The surface covered by this minibinder was a patch of helices and adjoining loops on a GlcG/HbpS family heme-binding protein from Pseudomonadota, with aromatic, aliphatic and charged side chains lying close together.

Target sequence: MSDQVVQTYPTISLSAAEAVLDAATDAAAEQNVHVSIAVVDRGGHLVAFRRMDGGVSGGVDGALGKAVSCSKFESSMVEFSEKAREQSWIGDLPGMIPLGGAEPLKLDDELVGAVAVSGADEPEEQVVAEAAVKAFHAQG

Starting binder sequence, 64 residues: SIESIEKVELGSPDFEEYFERLLENGHPDADKEDVTPAFLIKSDGIERVFFFFRDGSIYKVRVN

Modelled complex:
């Protein structure tokens, strides 16, 4: 039996990433916060990015970093942050940023990307990220 | 949701079993001596082991 030379994986389209950004922006406005929002593909590479006017510049790198971390660990970063409080070594994992406001984007249990929000307090960032995930699934 | 995250002891019988699955799942040339930590993550009934390698590579395999 021969091994496959290549594998194929789904990854988020630009169109879907833009819809995710729109929903996140609307949710941030409802929370009266100004954030940066990053959408990365299955490989953790940037697909789309938005910085709202008034968003703190530190949120730019924060959103990018959290999105990449989320894509690597393929799970909700707020859940990793909860586990890290009990098991501190989780925060020491290479590439781990165990901070809420970052969620994986999945279709049929397949990772296709991640979205992350930075520039506000964690609860607000998490609400925004969850709205983005909901919008992603409404497309599908 | 994440149910548990557990270290996988390098050199344990469980590690050997999980690493064999990694070899079978597209990484036949991986060297277990290059693994720096390995972790089992259980989420939504799915168990995956993540292998971190000395060169900075991260590979994963479903084990259930």
């Amino acid at each position: 039996m021969s091994d496959q030379v290549v594998q194929t994986y789904p990854t988020i389209s630009l169109s879907a990433a833009e819809a995710v950004l729109d929903a996140a922006t609307d949710a941030a406005a409802e929370q009266n916060v100004h954030v940066s929002i990053a959408v990365v593909d299955r490989g953790g590479h940037l697909v789309a990015f938005r910085r709202m006017d008034g968003g703190v510049s530190g949120g730019v790198d924060g959103a990018l970093g959290k999105a990449v971390s989320c894509s690597k660990f393929e799970s909700s970063m707020v859940e990793f942050s909860e586990k890290a409080r009990e098991q501190s070594w989780i925060g020491d994992l290479p590439g781990m940023i165990p901070l809420g406001g970052a969620e994986p984007l999945k279709l049929d249990d397949e990772l296709v990307g991640a979205v992350a929000v930075s520039g506000a307090d964690e609860p607000e960032e998490q609400v925004v990220a969850e709205a983005a995930v909901k919008a992603f699934h409404a497309q599908g | 949701s994440i149910e548990s995250i557990e270290k996988v002891e390098l050199g344990s019988p469980d590690f050997e079993e999980y690493f064999e699955r990694l070899l079978e799942n597209g990484h036949p040339d991986a060297d277990k001596e290059d693994v720096t930590p390995a972790f089992l993550i259980k989420s939504d009934g799915i168990e995956r082991v993540f292998f971190f390698f000395r060169d900075g590579s991260i590979y994963k395999v479903r084990v259930n």

All structures and binding outcomes here were predictions drawn from modeled interfaces, and none was measured. Each mutant was made from, and compared with, the best design up to that point, called the parent sequence. The starting binder could not be placed on the target with confidence.

For F39I, the direction of predicted binding was upward. The binder now took up a defined position, with I39, on its second strand, resting against target W89 and L93. Both phenylalanine and isoleucine are hydrophobic, so the difference probably lay in shape: the smaller, β-branched isoleucine suits a strand and may have fitted where a ring could not. F39I was carried forward.

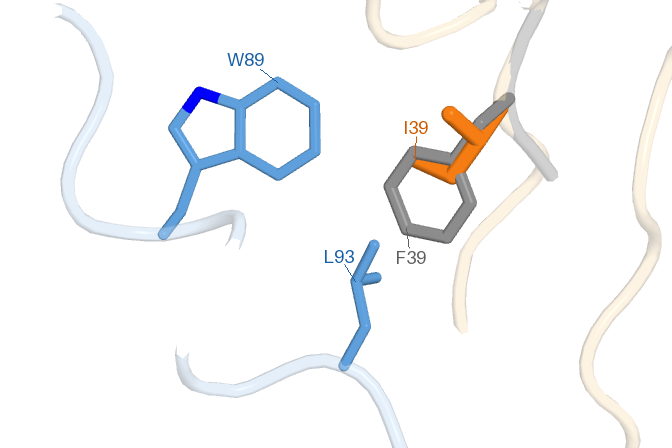
F39I beside target W89 and L93, with the old side chain in gray, the new one in orange and target residues in blue. These views use one predicted model apiece and draw its polar contacts as dashes; the text counts only contacts that most of the models share.

When K7Y was applied, binding was expected to stay about the same. On the binder's first strand, K7 lay against target W89, and tyrosine did likewise. The hydrocarbon stem of lysine can already cover part of an indole ring, which may be why an aromatic replacement added nothing. The parent sequence kept K7.

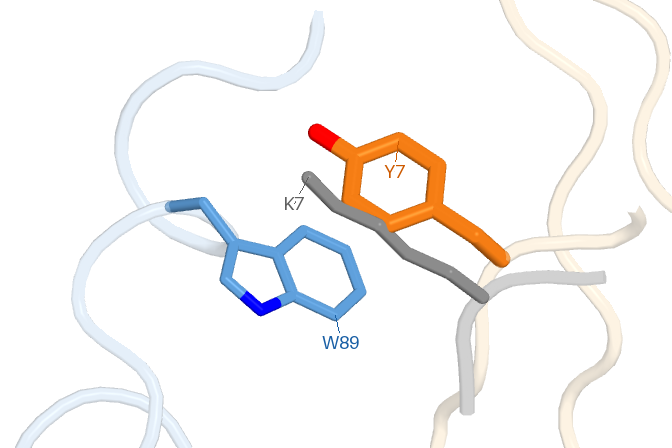
Close-up of K7Y with target W89.

The binder with F52Y was predicted to be comparable to the parent sequence. F52, on the third strand, touched target F73, L93 and P94. Tyrosine kept L93 and P94 and formed a hydrogen bond to the P94 backbone, but no longer met F73. The polar gain and the aromatic loss may have canceled, and the mutation was not kept.

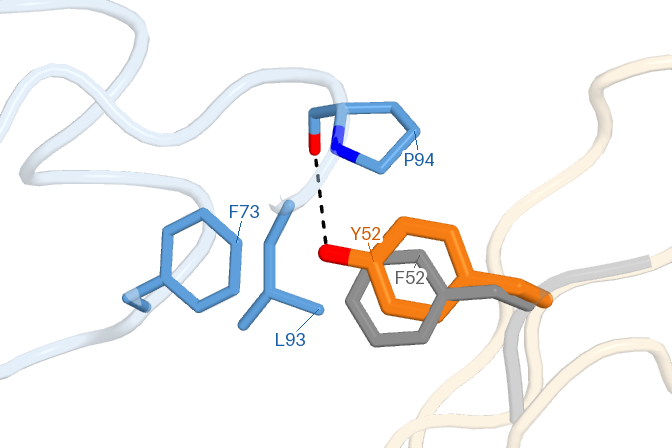
Close-up of F52Y with target F73, L93 and P94.

The predicted change in binding for I5F+F52Y was a large decrease. Binder I5, on the first strand, had nestled among target F80, K83, W89 and I90, with a backbone hydrogen bond to Q87, while binder F52 covered F73, L93 and P94. The mutant had no reliable placement. Since F52Y alone had been neutral, the likelier cause was a ring too bulky for position 5, although a combined effect remained possible. Both mutations were dropped.

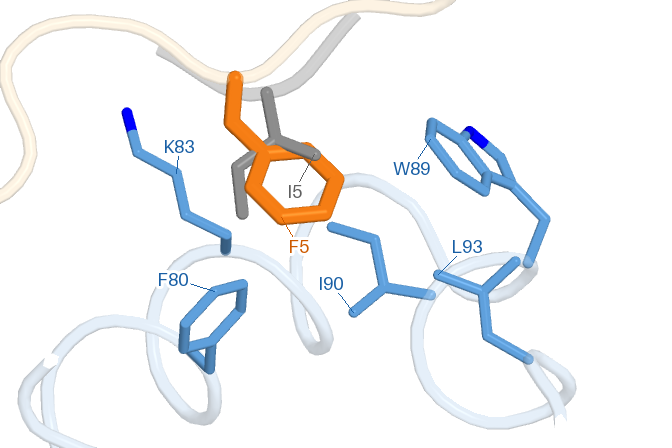
The I5F mutation among target F80, K83, W89, I90 and L93.

For D44Y, predicted binding moved downward. D44, in a binder loop, had only grazed target K106, and tyrosine found no lasting partner. Aspartate may have offered a weak attraction to the lysine, but so faint a contact did not fully explain the loss. D44 stayed.

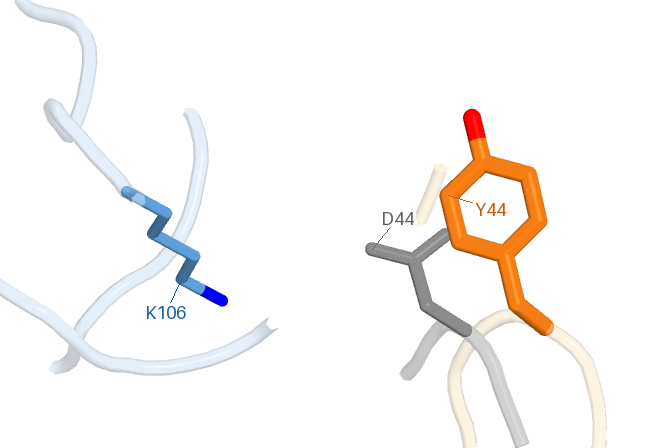
Close-up of D44Y with target K106.

With I39N applied, the hold on the target was expected to weaken greatly. Binder I39 had leaned on target W89 and L93, whereas the asparagine mutant could not be positioned with any certainty. The two side chains are similar in size, which suggested polarity as the problem: an amide set against tryptophan and leucine gives up water for little in return. I39 was retained.

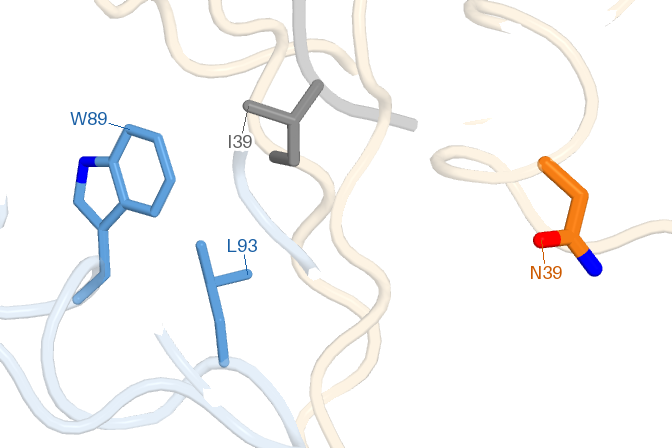
I39N laid onto the pose of the parent sequence, with target W89 and L93.

The binder with P37H was a stronger predicted hit than the parent sequence. P37, on the second strand, had scarcely reached target L93, while histidine settled against target P94. Elsewhere, binder I58 gained contact with target K72, and binder R48 lost a salt bridge to target E74. A flat ring suits the face of a proline, and removing the binder's own proline may also have eased the strand. P37H joined the parent sequence.

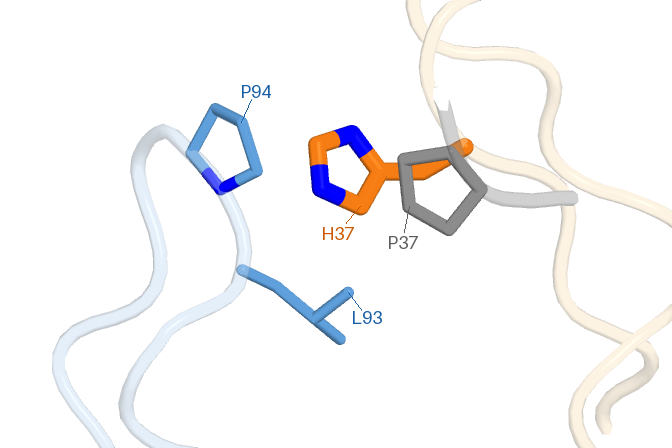
Close-up of P37H with target L93 and P94.

The computed change in binding for I5M was a steep decrease. Methionine preserved the contacts with target F80, K83 and I90 and the backbone hydrogen bond to Q87, losing only W89. That seemed too little to explain so large a drop. Possibly a flexible, unbranched chain filled the site or supported the strand less well than isoleucine. The mutant was set aside.

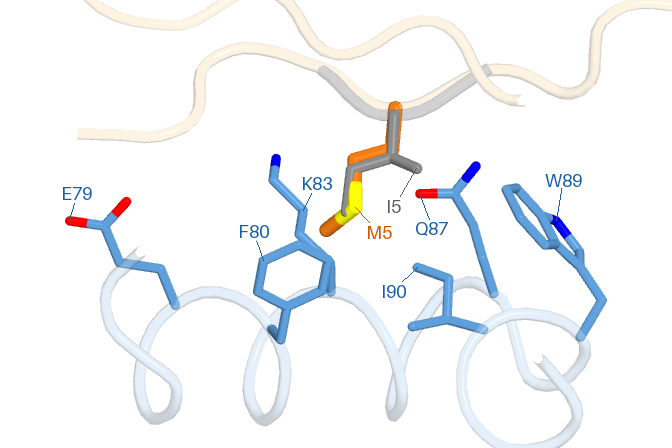
I5M among target E79, F80, K83, Q87, W89 and I90.

For D34E, predicted binding showed no real movement either way. Neither acid made a persistent contact with the target from this binder loop, so lengthening the side chain while keeping its charge presumably mattered little. The parent sequence was unchanged.

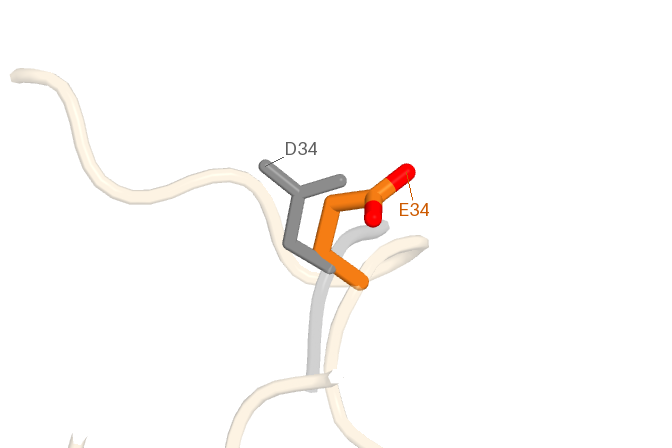
Close-up of D34E, with no target residue near enough to be drawn.

When I5Y+F52I was applied, binding was predicted to weaken sharply. No dependable arrangement replaced the one in which binder I5 met target F80, K83, W89 and I90 and binder F52 met F73, L93 and P94. Tyrosine may have crowded the first site, as suspected for phenylalanine, and isoleucine may have underfilled the second. Their effects could not be separated, and neither was kept.

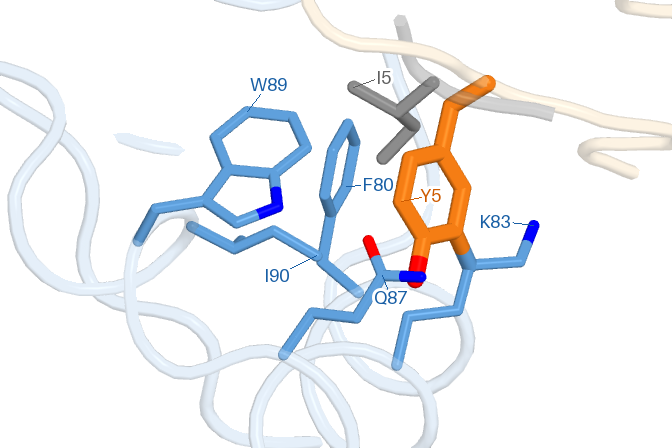
The I5Y mutation among target F80, K83, Q87, W89 and I90.

The binder with S43E+I46V was modeled as stronger than the parent sequence. S43, on the second strand, had no consistent partner, whereas the longer glutamate formed a hydrogen bond to target S75, despite coming near the like charge of target E79. Position 46, on the third strand, had no stable target contact before or after. The new bond was a plausible reason for the gain, but neither mutation was tested alone. Both were carried forward.

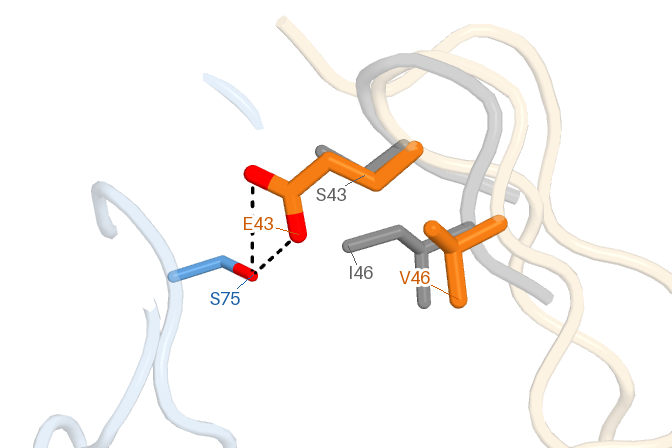
Close-up of S43E+I46V with target S75.

The predicted change in binding for H37E+E43K was a decrease. Binder H37 by now rested on both target L93 and P94, while glutamate only brushed L93. Binder K43 kept the hydrogen bond to target S75 and also packed against it, but exchanged one like-charged neighbor, target E79, for another, target K106. Either the lost ring contact or the new repulsion could have contributed. The pair was discarded.

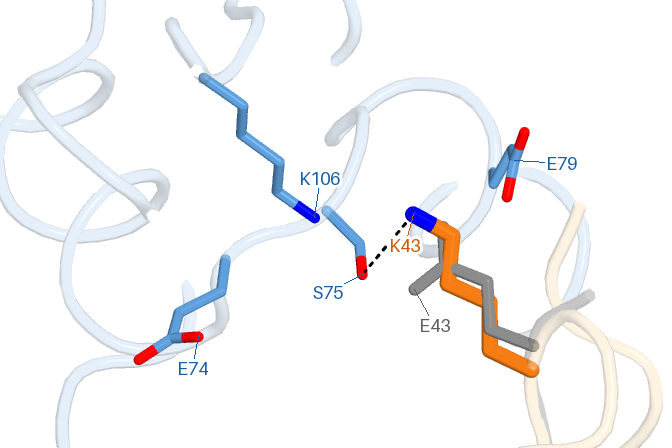
The E43K mutation with target E74, S75, E79 and K106.

For H37M, the direction of modeled binding was downward. Histidine had covered target L93 and P94, but methionine made only glancing contact with L93. Hydrophobicity alone therefore seemed insufficient here: like proline and glutamate, methionine failed to engage P94 as the flat imidazole did. H37 remained.

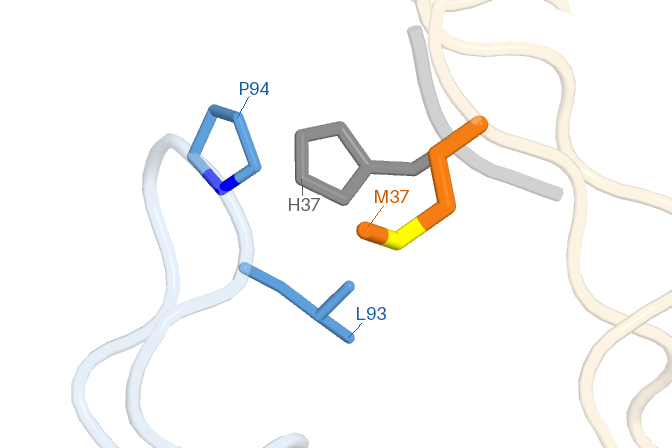
Close-up of H37M with target L93 and P94.

With I2V applied, binding was expected to persist largely unchanged. I2, in the binder's N-terminal loop, lay against target S75, E79 and F80 and made a backbone hydrogen bond to E79. Valine kept that bond and the packing on E79 and F80, and traded S75 for K83. A smaller β-branched hydrophobe apparently served about as well, and the parent sequence kept I2.

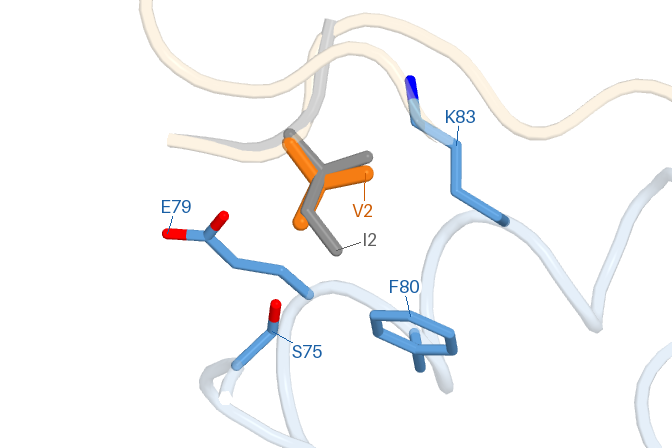
Close-up of I2V with target S75, E79, F80 and K83.

The binder with F50M was predicted to bind more strongly than the parent sequence. Both side chains met target F73 from the third strand, and the new contacts appeared elsewhere. Binder R48 gained hydrogen bonds to target S75 and the F73 backbone, and binder K60 gained one to the target K72 backbone. The more pliable methionine may have let the sheet settle so that these long side chains could reach. F50M was adopted.

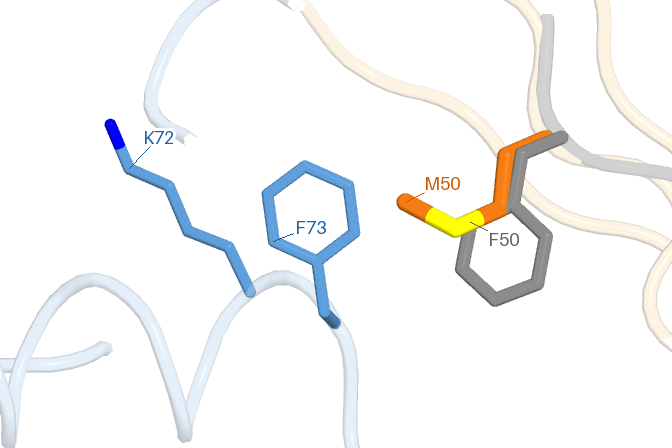
Close-up of F50M with target K72 and F73.

The modeled change in binding for I2Q was a large decrease. In the parent sequence, binder I2 contacted target S75, E79, F80 and K83, with its backbone bonded to E79. With glutamine, the binder's position became uncertain. Given that valine had been tolerated, the site probably needed a nonpolar group against F80, despite the charges around it. I2Q was rejected.

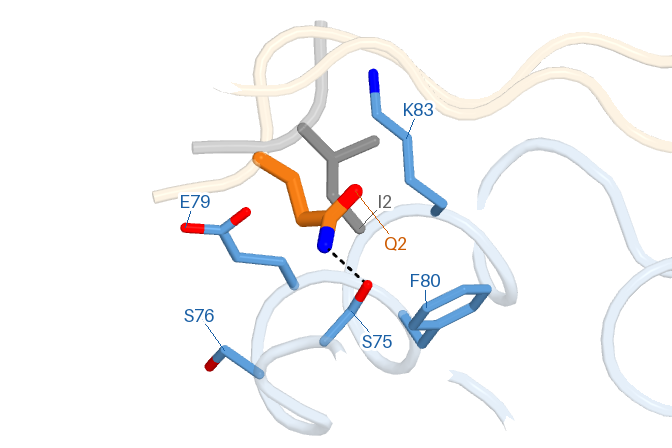
I2Q with target S75, S76, E79, F80 and K83.

For E6R, predicted binding stayed about level. This first-strand position only skimmed target W89, whether it held glutamate or arginine. Indifference to a charge reversal suggested that the side chain contributed little to the interface. E6 was left in place.

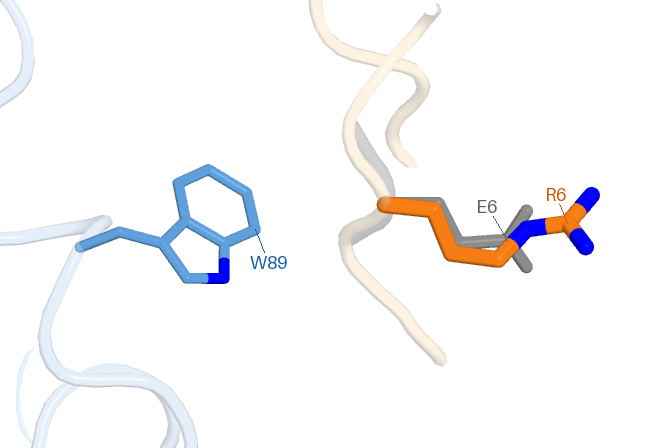
Close-up of E6R with target W89.

When I2L+I39M was applied, binding was expected to weaken greatly. Binder L2 kept target E79, F80 and K83 and the backbone hydrogen bond, but lost S75. Binder M39 kept target W89 and L93 and added F73, and binder I5 regained a contact with W89 that had lapsed in the parent sequence. However, binder I41 came off target F80, and binder R48 lost its hydrogen bonds to target F73 and S75. Replacing β-branched residues may have shifted the sheet, though neither mutation could be blamed alone. Both were dropped.

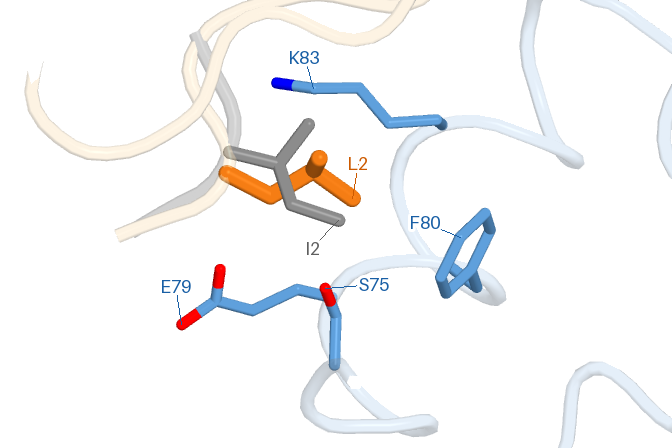
The I2L mutation with target S75, E79, F80 and K83.

The best design overall carried P37H+F39I+S43E+I46V+F50M. It was predicted to bind far better than the starting binder, and its interface was modeled with confidence.

Final binder sequence: SIESIEKVELGSPDFEEYFERLLENGHPDADKEDVTHAILIKEDGVERVMFFFRDGSIYKVRVN

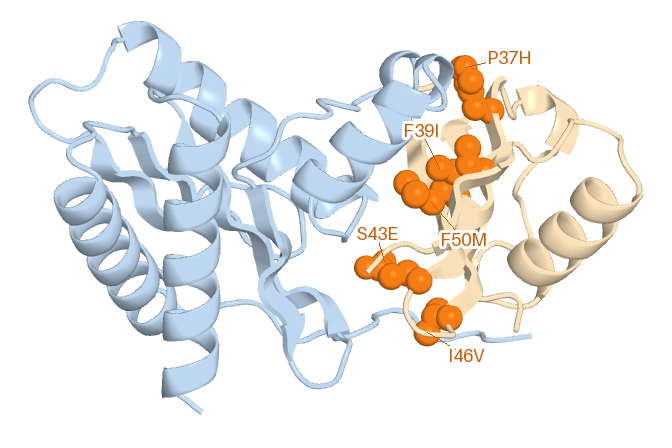
The whole final complex, with the target in pale blue, the binder in pale orange and side chains that differ from the start as orange spheres.

Against this target, the predictions favored compact, β-branched hydrophobic side chains over the patch formed by target F80, W89, I90 and L93. Binder I2, I5 and I39 carried this contact, helped by I41 and K7, while backbone hydrogen bonds tied binder positions 2, 3 and 5 to target E79, K83 and Q87. Position 2 accepted isoleucine or valine, and positions 5 and 39 did best with isoleucine. Alongside, the models preferred histidine at binder position 37 against target L93 and P94, and a flexible methionine at 50 against target F73. Either phenylalanine or tyrosine served at 52.

Along target residues K72 to S75, the favored design used mostly long polar side chains. Binder E43 and R48 bonded to target S75, R48 and K60 reached the target backbone, and K60 formed a salt bridge with target E74, while binder I58 rested on target K72.

The predictions argued against polar amides at binder positions 2 and 39, phenylalanine at 39, methionine at 5 or 37, and tyrosine in place of D44. Aromatic rings at 5, leucine at 2 and methionine at 39 also looked unfavorable, though they appeared only in double mutants. The mutations tried at 6, 7 and 34 made little predicted difference. Overall, modeled binding seemed to depend more on the shape of each hydrophobic side chain than on added bulk.